Target, the META domain-containing protein from Jiulongibacter sediminis (possibly one domain of it): MRKKLRAGIIILMLLGITSSCTKKDGLSPFSFSDQNSQIPLGRYQLMFYEDVNEVPYEIILEVKGPANPEGDYLINGRSVVNFYFSTTRIEATQKAFAVNSLGSTKIGGNREELEFESDYFERLSAVQQFELKSEGKNLILYPGGSKESFMTFKRAELPQ
Starting binder, an 80-residue minibinder: MEYVEREIEVEGVRIRFRVPALFADEVERSLREQLSEKIRGARENGLVARFREEGDYTWIEYRRDDSEEPSEVDIPFELV

Folding the sequences together gives this model.
């Protein structure tokens, strides 16, 4: 039940409509519509892995602007109990996503929390490719070079 | 590569950390914003944050303690 209308939430209009058109037209189909060649900028929440139906923690991954023009991006977020920070090579045409470095604070937690967190870092460090799905509402990261292992995130940003 | 050491104060707690220079501003921002929010929220529920360095970790415990004293603590940072 979409309502870009009405009150506040409303919207409409102007709405993403022109922005959408501008985005699609202004950047050319080759840039991001035809090839789906977009850098997955933004804030995301981990929803599940291929073998974990529901993640019991609020794990956040934020892809910020580029760290340099060579394709390294600053990534930060919250794992289970810690804050983490990374430089990651991201290339949109080949959908490459490869962590160059990753570090975190060392705040203590119980064994289950720290084991889940360690597993998250291991998976994240093994990612080689990404996909954006559902018009950018889902980010999927693929550890290990095959799509059998995956980490699915939902976008956490609100429309502006 | 290049590490920097910073000391900040969050809700009366002096926090030291040593991190790669590339991450220093973001680490500081995360500590100032998110840790401050947790400590302040705990205070509103009558709890005081207590820090304890043990092993490779710094532990944060929230306790009902009638005295509140500034503390000084290192929060370790580790490359994965």

The site on the target had two parts. The first was a patch on its strands where the aromatic residues F83 and F85 lay near L74, N76, S86 and T87, with the charged K64 and R78 close by. The second was the stretch from S101 to G109, strand at first and then loop, with K106 prominent in it and L114 and F121 from nearby helices.

The binder met the first part mainly with its helix 1. L22 touched L74 and T87, F23 touched F85, S86 and T87, and V27, S30, L31 and Q34 reached F83 or F85. It met the second part with its later strands and the loops beside them. There the backbones of T58, P76, E78 and V80 hydrogen-bonded to the target, while the side chains of Y57, W59, I60, I75 and F77 lay against it.

The structures and the effects reported here all came from a structure prediction model's estimate of the interface, not from any experiment. Each candidate below was built from the best design so far, and a substitution was kept only if the candidate improved on that design.

The first candidate carried P76D. P76 sat in a loop of the binder, where its backbone hydrogen-bonded to the target's K106 and its ring rested against the same residue. The substitution was predicted to be strongly harmful, and P76 stayed. D76 lost the backbone bond and both contacts with K106, keeping only a slight touch on S104. The whole binder also moved, and L22, E26 and L31 each lost a contact on the aromatic patch. An acid might have been expected to suit a lysine, but in this model it did not end up beside K106, and the lost backbone bond probably mattered more.

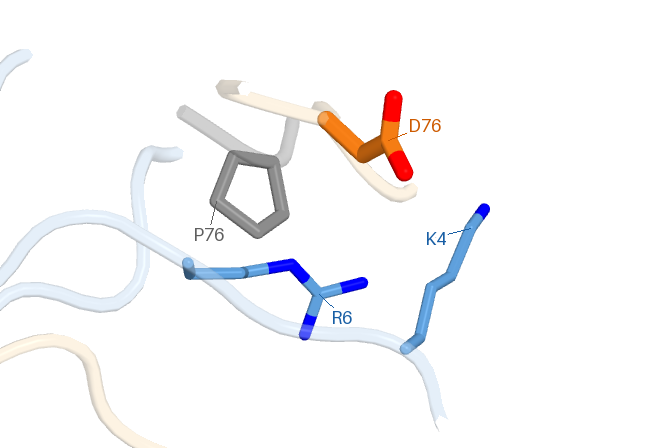
P76D, with the old side chain in gray, the new one in orange and the target's K4 and R6 in blue. These views use one predicted model apiece and draw its polar contacts as dashes; a bond that most other predictions lack is treated as absent in the text.

Next came E78K. E78, on strand 6 of the binder, held S104 through its backbone, while its side chain formed a salt bridge with K106. Computed binding went down sharply, so E78 was retained. K78 kept the backbone bond and still lay against K106, but the salt bridge was gone. Two positive charges now sat side by side, and their repulsion is the likely reason.

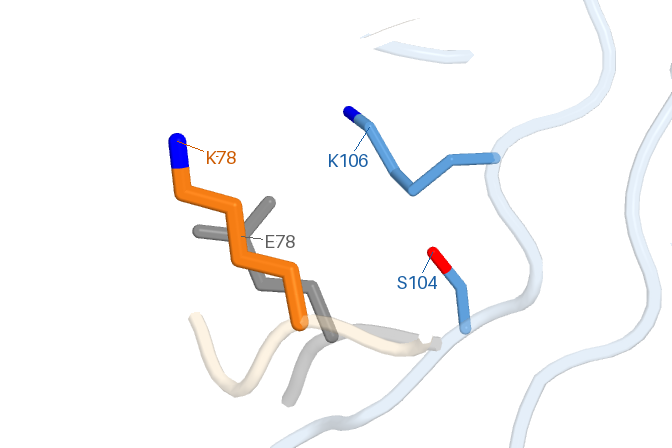
E78K beside the target's S104 and K106.

The third candidate tested Y57F. Y57, on strand 4, had a hydrogen bond to K106 and contacts with K106, G108 and L114. The substitution was expected to reduce affinity, though not drastically, and Y57 stayed in place. F57 still covered K106 and G108 but lost L114 and the hydrogen bond. Phenylalanine is tyrosine without the hydroxyl, so the loss of that polar group probably explains the drop.

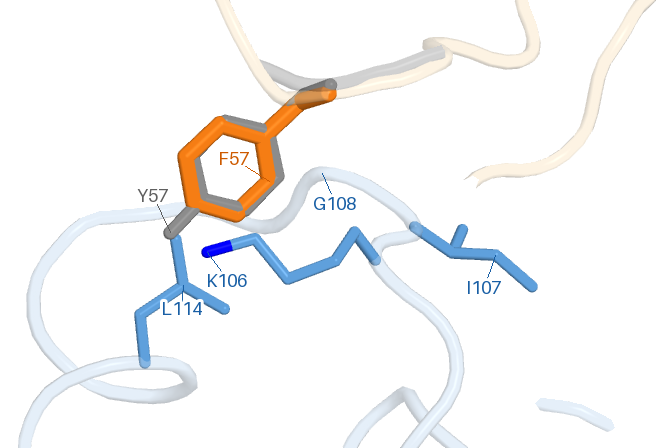
Y57F, with the target's K106, I107, G108 and L114.

A triple candidate followed: V27I, L31A and L79K. On the helix, V27 touched F85 and L31 touched F83. L79, on strand 6, made only light contact with L102 and G103. Together the three substitutions were predicted to be very harmful, and none was carried forward. The model gave no reliable placement for this candidate, so its new contacts could not be read. Nor could the blame be divided among the three.

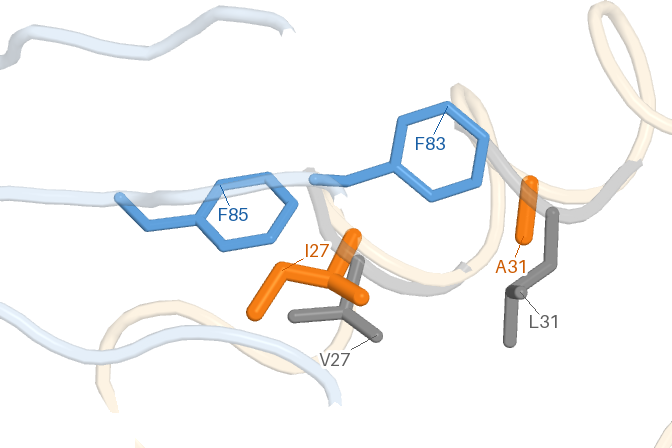
V27I and L31A, shown with the target's F83 and F85.

I60E came next. I60, on strand 4, lay against the target's I107, one greasy side chain on another. Computed binding fell a long way, and I60 was kept. Again the predicted placement was too uncertain to read contacts from. Putting a charged side chain where a nonpolar one had met isoleucine is the likely cause.

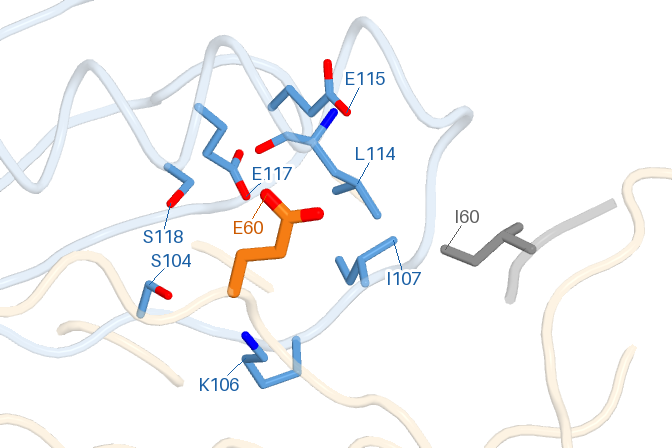
I60E, with the target's S104, K106, I107, L114, E115, E117 and S118.

Another triple candidate combined V27M, Y57W and F77M. V27 touched F85. Y57 had its hydrogen bond to K106 and its contacts with K106, G108 and L114. F77, on strand 6, lay against F85, G103 and S104. The combination was predicted to be harmful, and the best design so far did not change. M27 moved to F83 and T105, W57 gained I107 but lost the hydrogen bond, and M77 exchanged G103 for T105. Elsewhere, E26 lost its hydrogen bond to N76 and came near the target's E62, which has the same charge. Several of these changes could have hurt, and this candidate does not separate them.

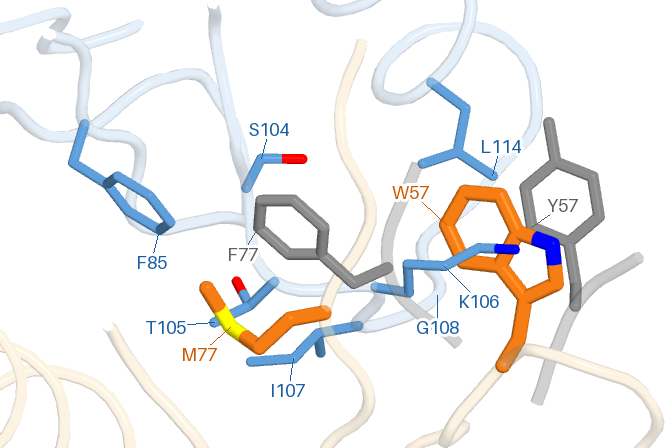
Y57W and F77M, with the target's F85, S104, T105, K106, I107, G108 and L114.

The next candidate had one substitution, E26A. E26, on helix 1, touched K64 and F85 and hydrogen-bonded to N76. Computed binding went up, and A26 became part of the best design so far. The alanine gave up K64 and N76 but kept F85, and its neighbor S30 now reached F85 as well. A small nonpolar side chain probably suited the phenylalanine better than a charged one, even at the cost of a hydrogen bond.

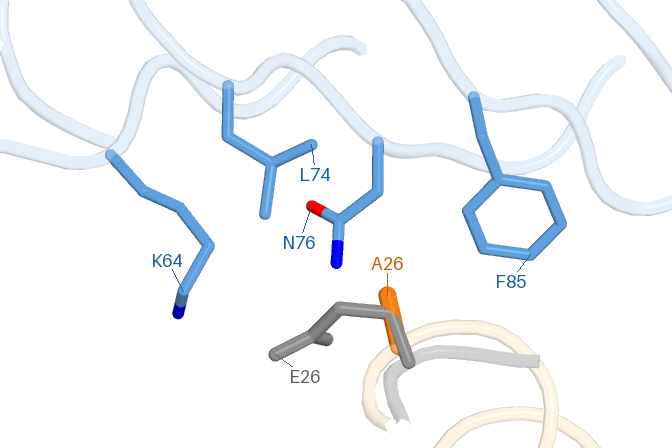
E26A, with the target's K64, L74, N76 and F85.

L22V was tried on that design. L22, near the start of helix 1, now touched only T87. The substitution was predicted to be harmless, with no real change either way, and L22 was left as it was. V22 made a fainter contact with T87. One side chain at the edge of the site had become slightly smaller, and little seemed to depend on it.

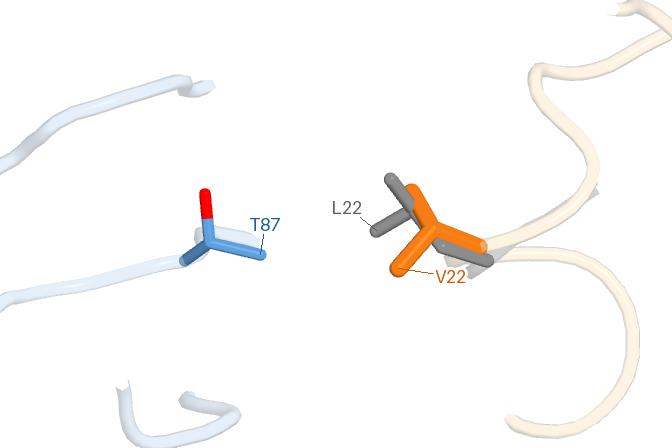
L22V beside the target's T87.

L79K then appeared by itself. L79 had only light contact with S101, L102 and G103. Even so, the substitution was expected to reduce affinity greatly, and L79 stayed. It was therefore harmful without help from V27I or L31A, whose own effects remained unknown. No dependable placement was predicted, and the leucine's faint contacts do not explain so large a loss. A positive charge in place of a greasy side chain is the plainest suspect.

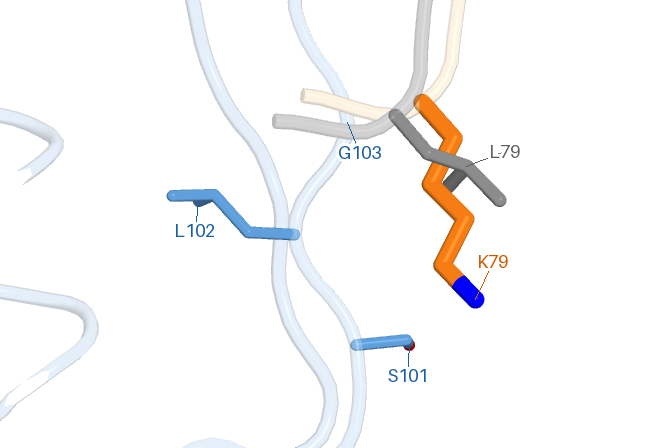
L79K, with the target's S101, L102 and G103.

V80L was next. V80, in the loop after strand 6, made a backbone hydrogen bond with L102 and touched L102, G103 and F121. Computed binding stayed about level, and V80 was kept for the time being. L80 held the same backbone bond and still met L102 and F121, losing only G103. One nonpolar side chain had replaced another, which fits the flat result.

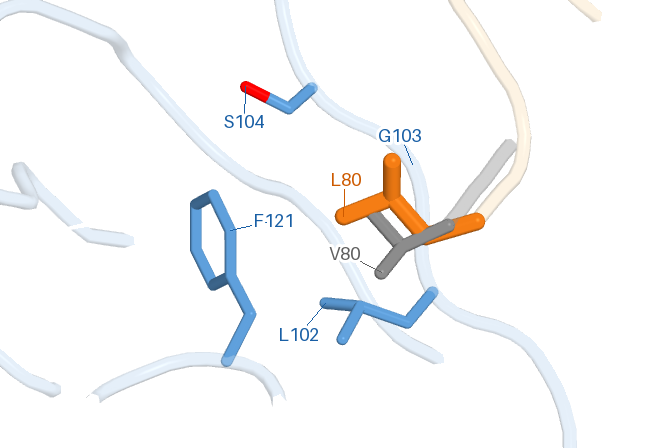
V80L, with the target's L102, G103, S104 and F121.

The next candidate joined T58L, F77S and E78L. The backbone of T58 bonded to K106 and G108. F77 lay against F85, G103 and S104, and E78 had its backbone bond to S104 and its salt bridge with K106. The set was predicted to be severely harmful and was dropped. L58 kept both backbone bonds, but S77 had no lasting contact with the target, and L78 merely grazed K106, without the backbone bond or the salt bridge. The binder also shifted on the target. Losing an aromatic side chain and a charge pair together is a reasonable explanation, though the shares cannot be told apart.

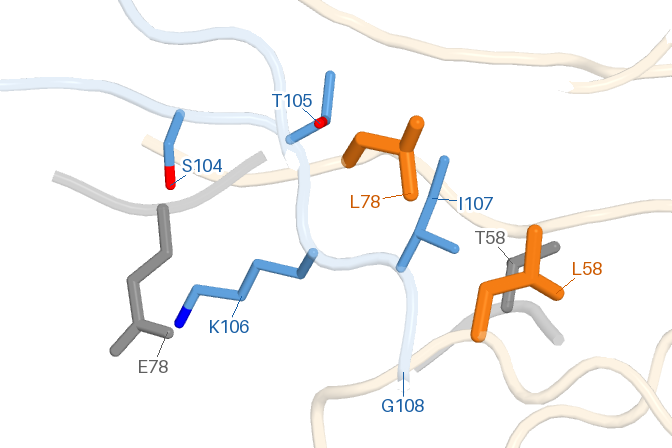
T58L and E78L, with the target's S104, T105, K106, I107 and G108.

V27W, Q34D and W59R made up the following candidate. V27 touched F85, Q34 touched F83, and W59, on strand 4, lay over G108 and G109. Computed binding dropped heavily, and all three original residues stayed. On paper the new side chains looked busy. W27 reached F83, Y84, F85 and T105 and hydrogen-bonded to N76, D34 formed a salt bridge with R78, and R59 hydrogen-bonded to the backbone of G109. Yet A26 and S30 both lost F85. The bulk of the tryptophan may have pushed them away, but the candidate does not isolate it.

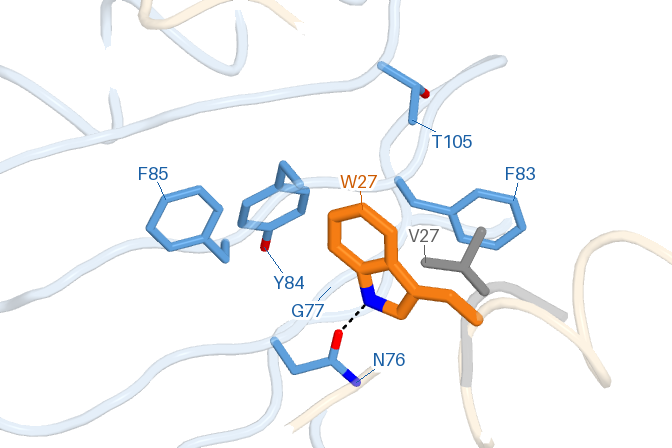
V27W, with the target's N76, G77, F83, Y84, F85 and T105.

K38D was a single substitution farther along helix 1. K38 sat close to the target's R78, so two positive charges were neighbors. The change was expected to enhance affinity, and D38 joined A26 in the best design so far. D38 formed a salt bridge with R78. Attraction in place of repulsion is the likely reason.

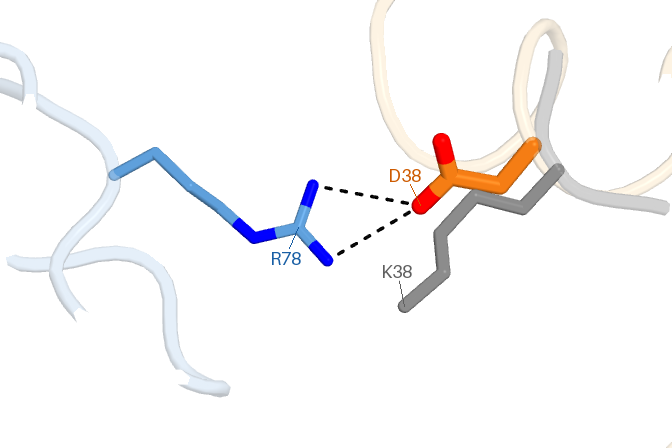
K38D beside the target's R78.

S30N followed, also on helix 1. S30 touched both F83 and F85. The substitution was predicted to be very harmful, and S30 was retained. N30 gained a hydrogen bond to N76 and kept F83 but lost F85. The binder shifted, and Y57 lost G108. The larger, more polar side chain probably fitted poorly beside the two aromatic residues.

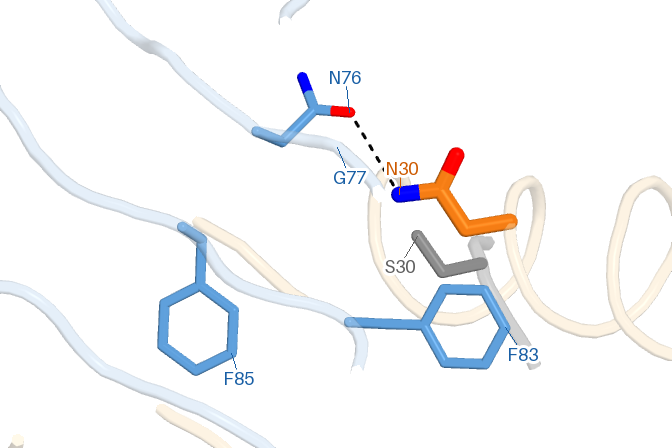
S30N, with the target's N76, G77, F83 and F85.

A candidate with L22V, G41I and V80L came next. L22 touched T87, G41 near the end of helix 1 had no steady contact, and V80 held L102 through its backbone while touching L102, G103 and F121. Computed binding went up, and all three substitutions entered the best design so far. V22 only brushed T87, I41 made a faint contact with L5, and L80 kept its backbone bond and its contacts with L102 and F121. L22V and V80L had each looked neutral alone, before D38 was present, and G41I was never tried alone. The contacts do not show where the gain came from.

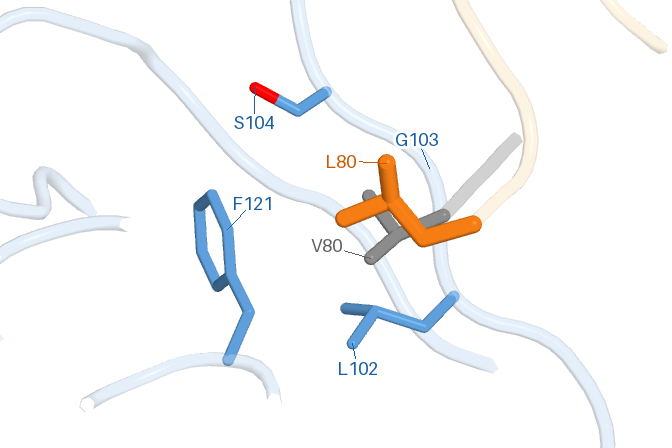
V80L, with the target's L102, G103, S104 and F121.

P76Y returned to the loop position whose proline held K106 by its backbone and touched its side chain. It was predicted to be harmful, and P76 stayed. Y76 kept both the backbone bond and the contact with K106, while Y57 lost G108. That is a small change, and it does not fully account for the result.

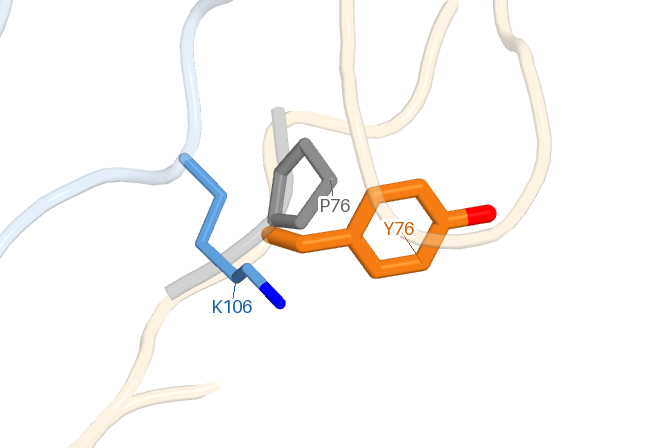
P76Y beside the target's K106.

A26G revisited the helix position where alanine touched F85. It was expected to reduce affinity, and A26 was kept. G26 made only slight contact with N76 and F85, and F23 lost L74. Glycine has no side chain to offer the phenylalanine, which is probably why the contact weakened.

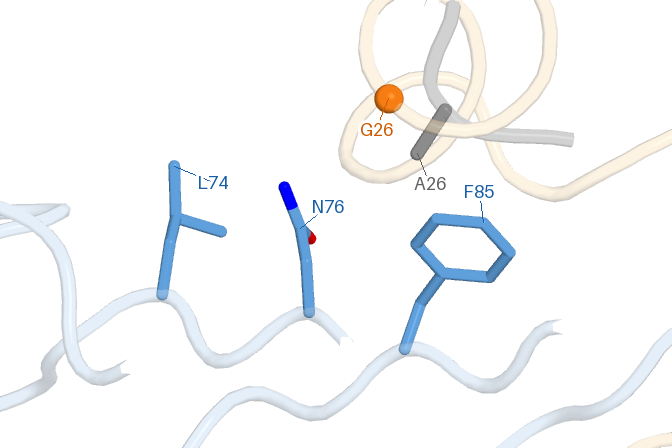
A26G, with the target's L74, N76 and F85.

The next candidate combined D38K, W59Y and L80V. D38 had its salt bridge with R78, W59 covered G108 and G109, and L80 held L102 while touching F121. Computed binding went down, and the best design so far was unchanged. K38 had no steady contact, whereas Y59 and V80 kept the contacts of the residues they replaced. Y57 regained a hydrogen bond to K106, but F23 lost L74 and L35 lost F83. The broken salt bridge is a likely contributor, though the other two substitutions cannot be cleared.

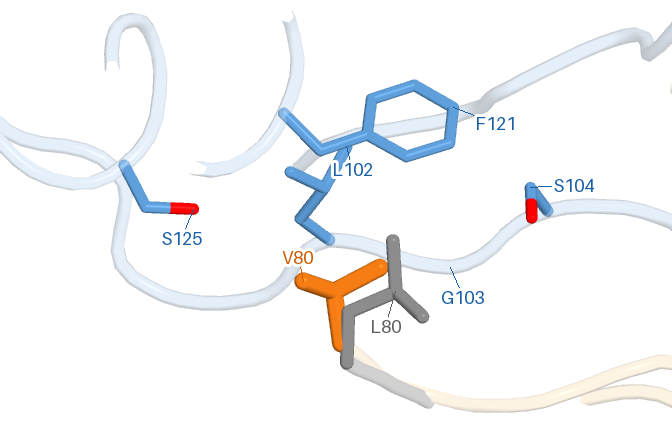
L80V, with the target's L102, G103, S104, F121 and S125.

F77L altered the strand 6 residue that lay against F85, G103 and S104. The substitution was predicted to be strongly harmful, and F77 stayed. L77 still met F85 and S104 and picked up T105, but the binder shifted, and both A26 and S30 lost F85. A smaller side chain without an aromatic ring probably filled this spot less well.

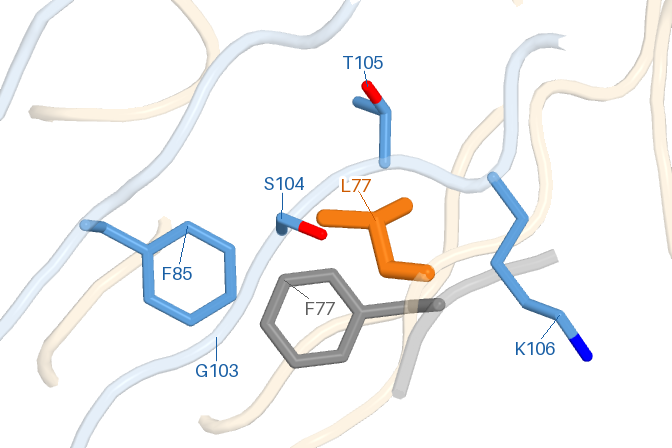
F77L, with the target's F85, G103, S104, T105 and K106.

The best design overall was the one carrying L22V, E26A, K38D, G41I and V80L, and its predicted binding was far better than that of the starting binder: MEYVEREIEVEGVRIRFRVPAVFADAVERSLREQLSEDIRIARENGLVARFREEGDYTWIEYRRDDSEEPSEVDIPFELL

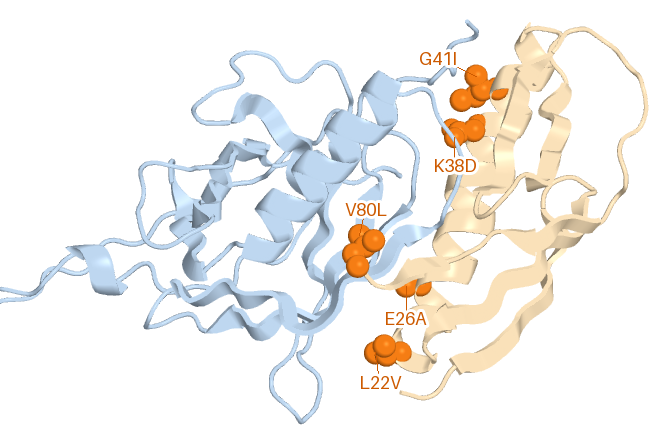
The whole complex, with the target in pale blue, the binder in pale orange and the side chains that differ from the start as orange spheres.

What this target wanted from a binder, as far as the predictions go, was a helix with small or nonpolar side chains against F83 and F85. At position 26 they favored alanine over both glutamate and glycine, and at 30 serine over asparagine. V27 was changed only in company, so the case for keeping it is weaker. At position 38, facing R78, they favored an acid over lysine.

Against the stretch from S101 to G109, the predictions favored phenylalanine at 77, since leucine alone was much worse and methionine and serine failed in combinations. They favored glutamate at 78 to pair with K106, tyrosine at 57 over phenylalanine, and a nonpolar residue at 60 to meet I107. Proline at 76 did better than aspartate or tyrosine. L79 was worth keeping nonpolar despite its slight contacts. W59 was replaced only alongside other changes, so its importance remains open. Positions 22 and 80 tolerated either valine or leucine when changed alone, and the value of isoleucine at 41 was never isolated.

The predictions warned against placing a positive charge beside K106 or R78, putting a charge where I60 meets I107, and adding bulk or polarity where the helix lies close to F83 and F85. They also showed that a new hydrogen bond or salt bridge did not guarantee a better design when neighboring contacts were lost.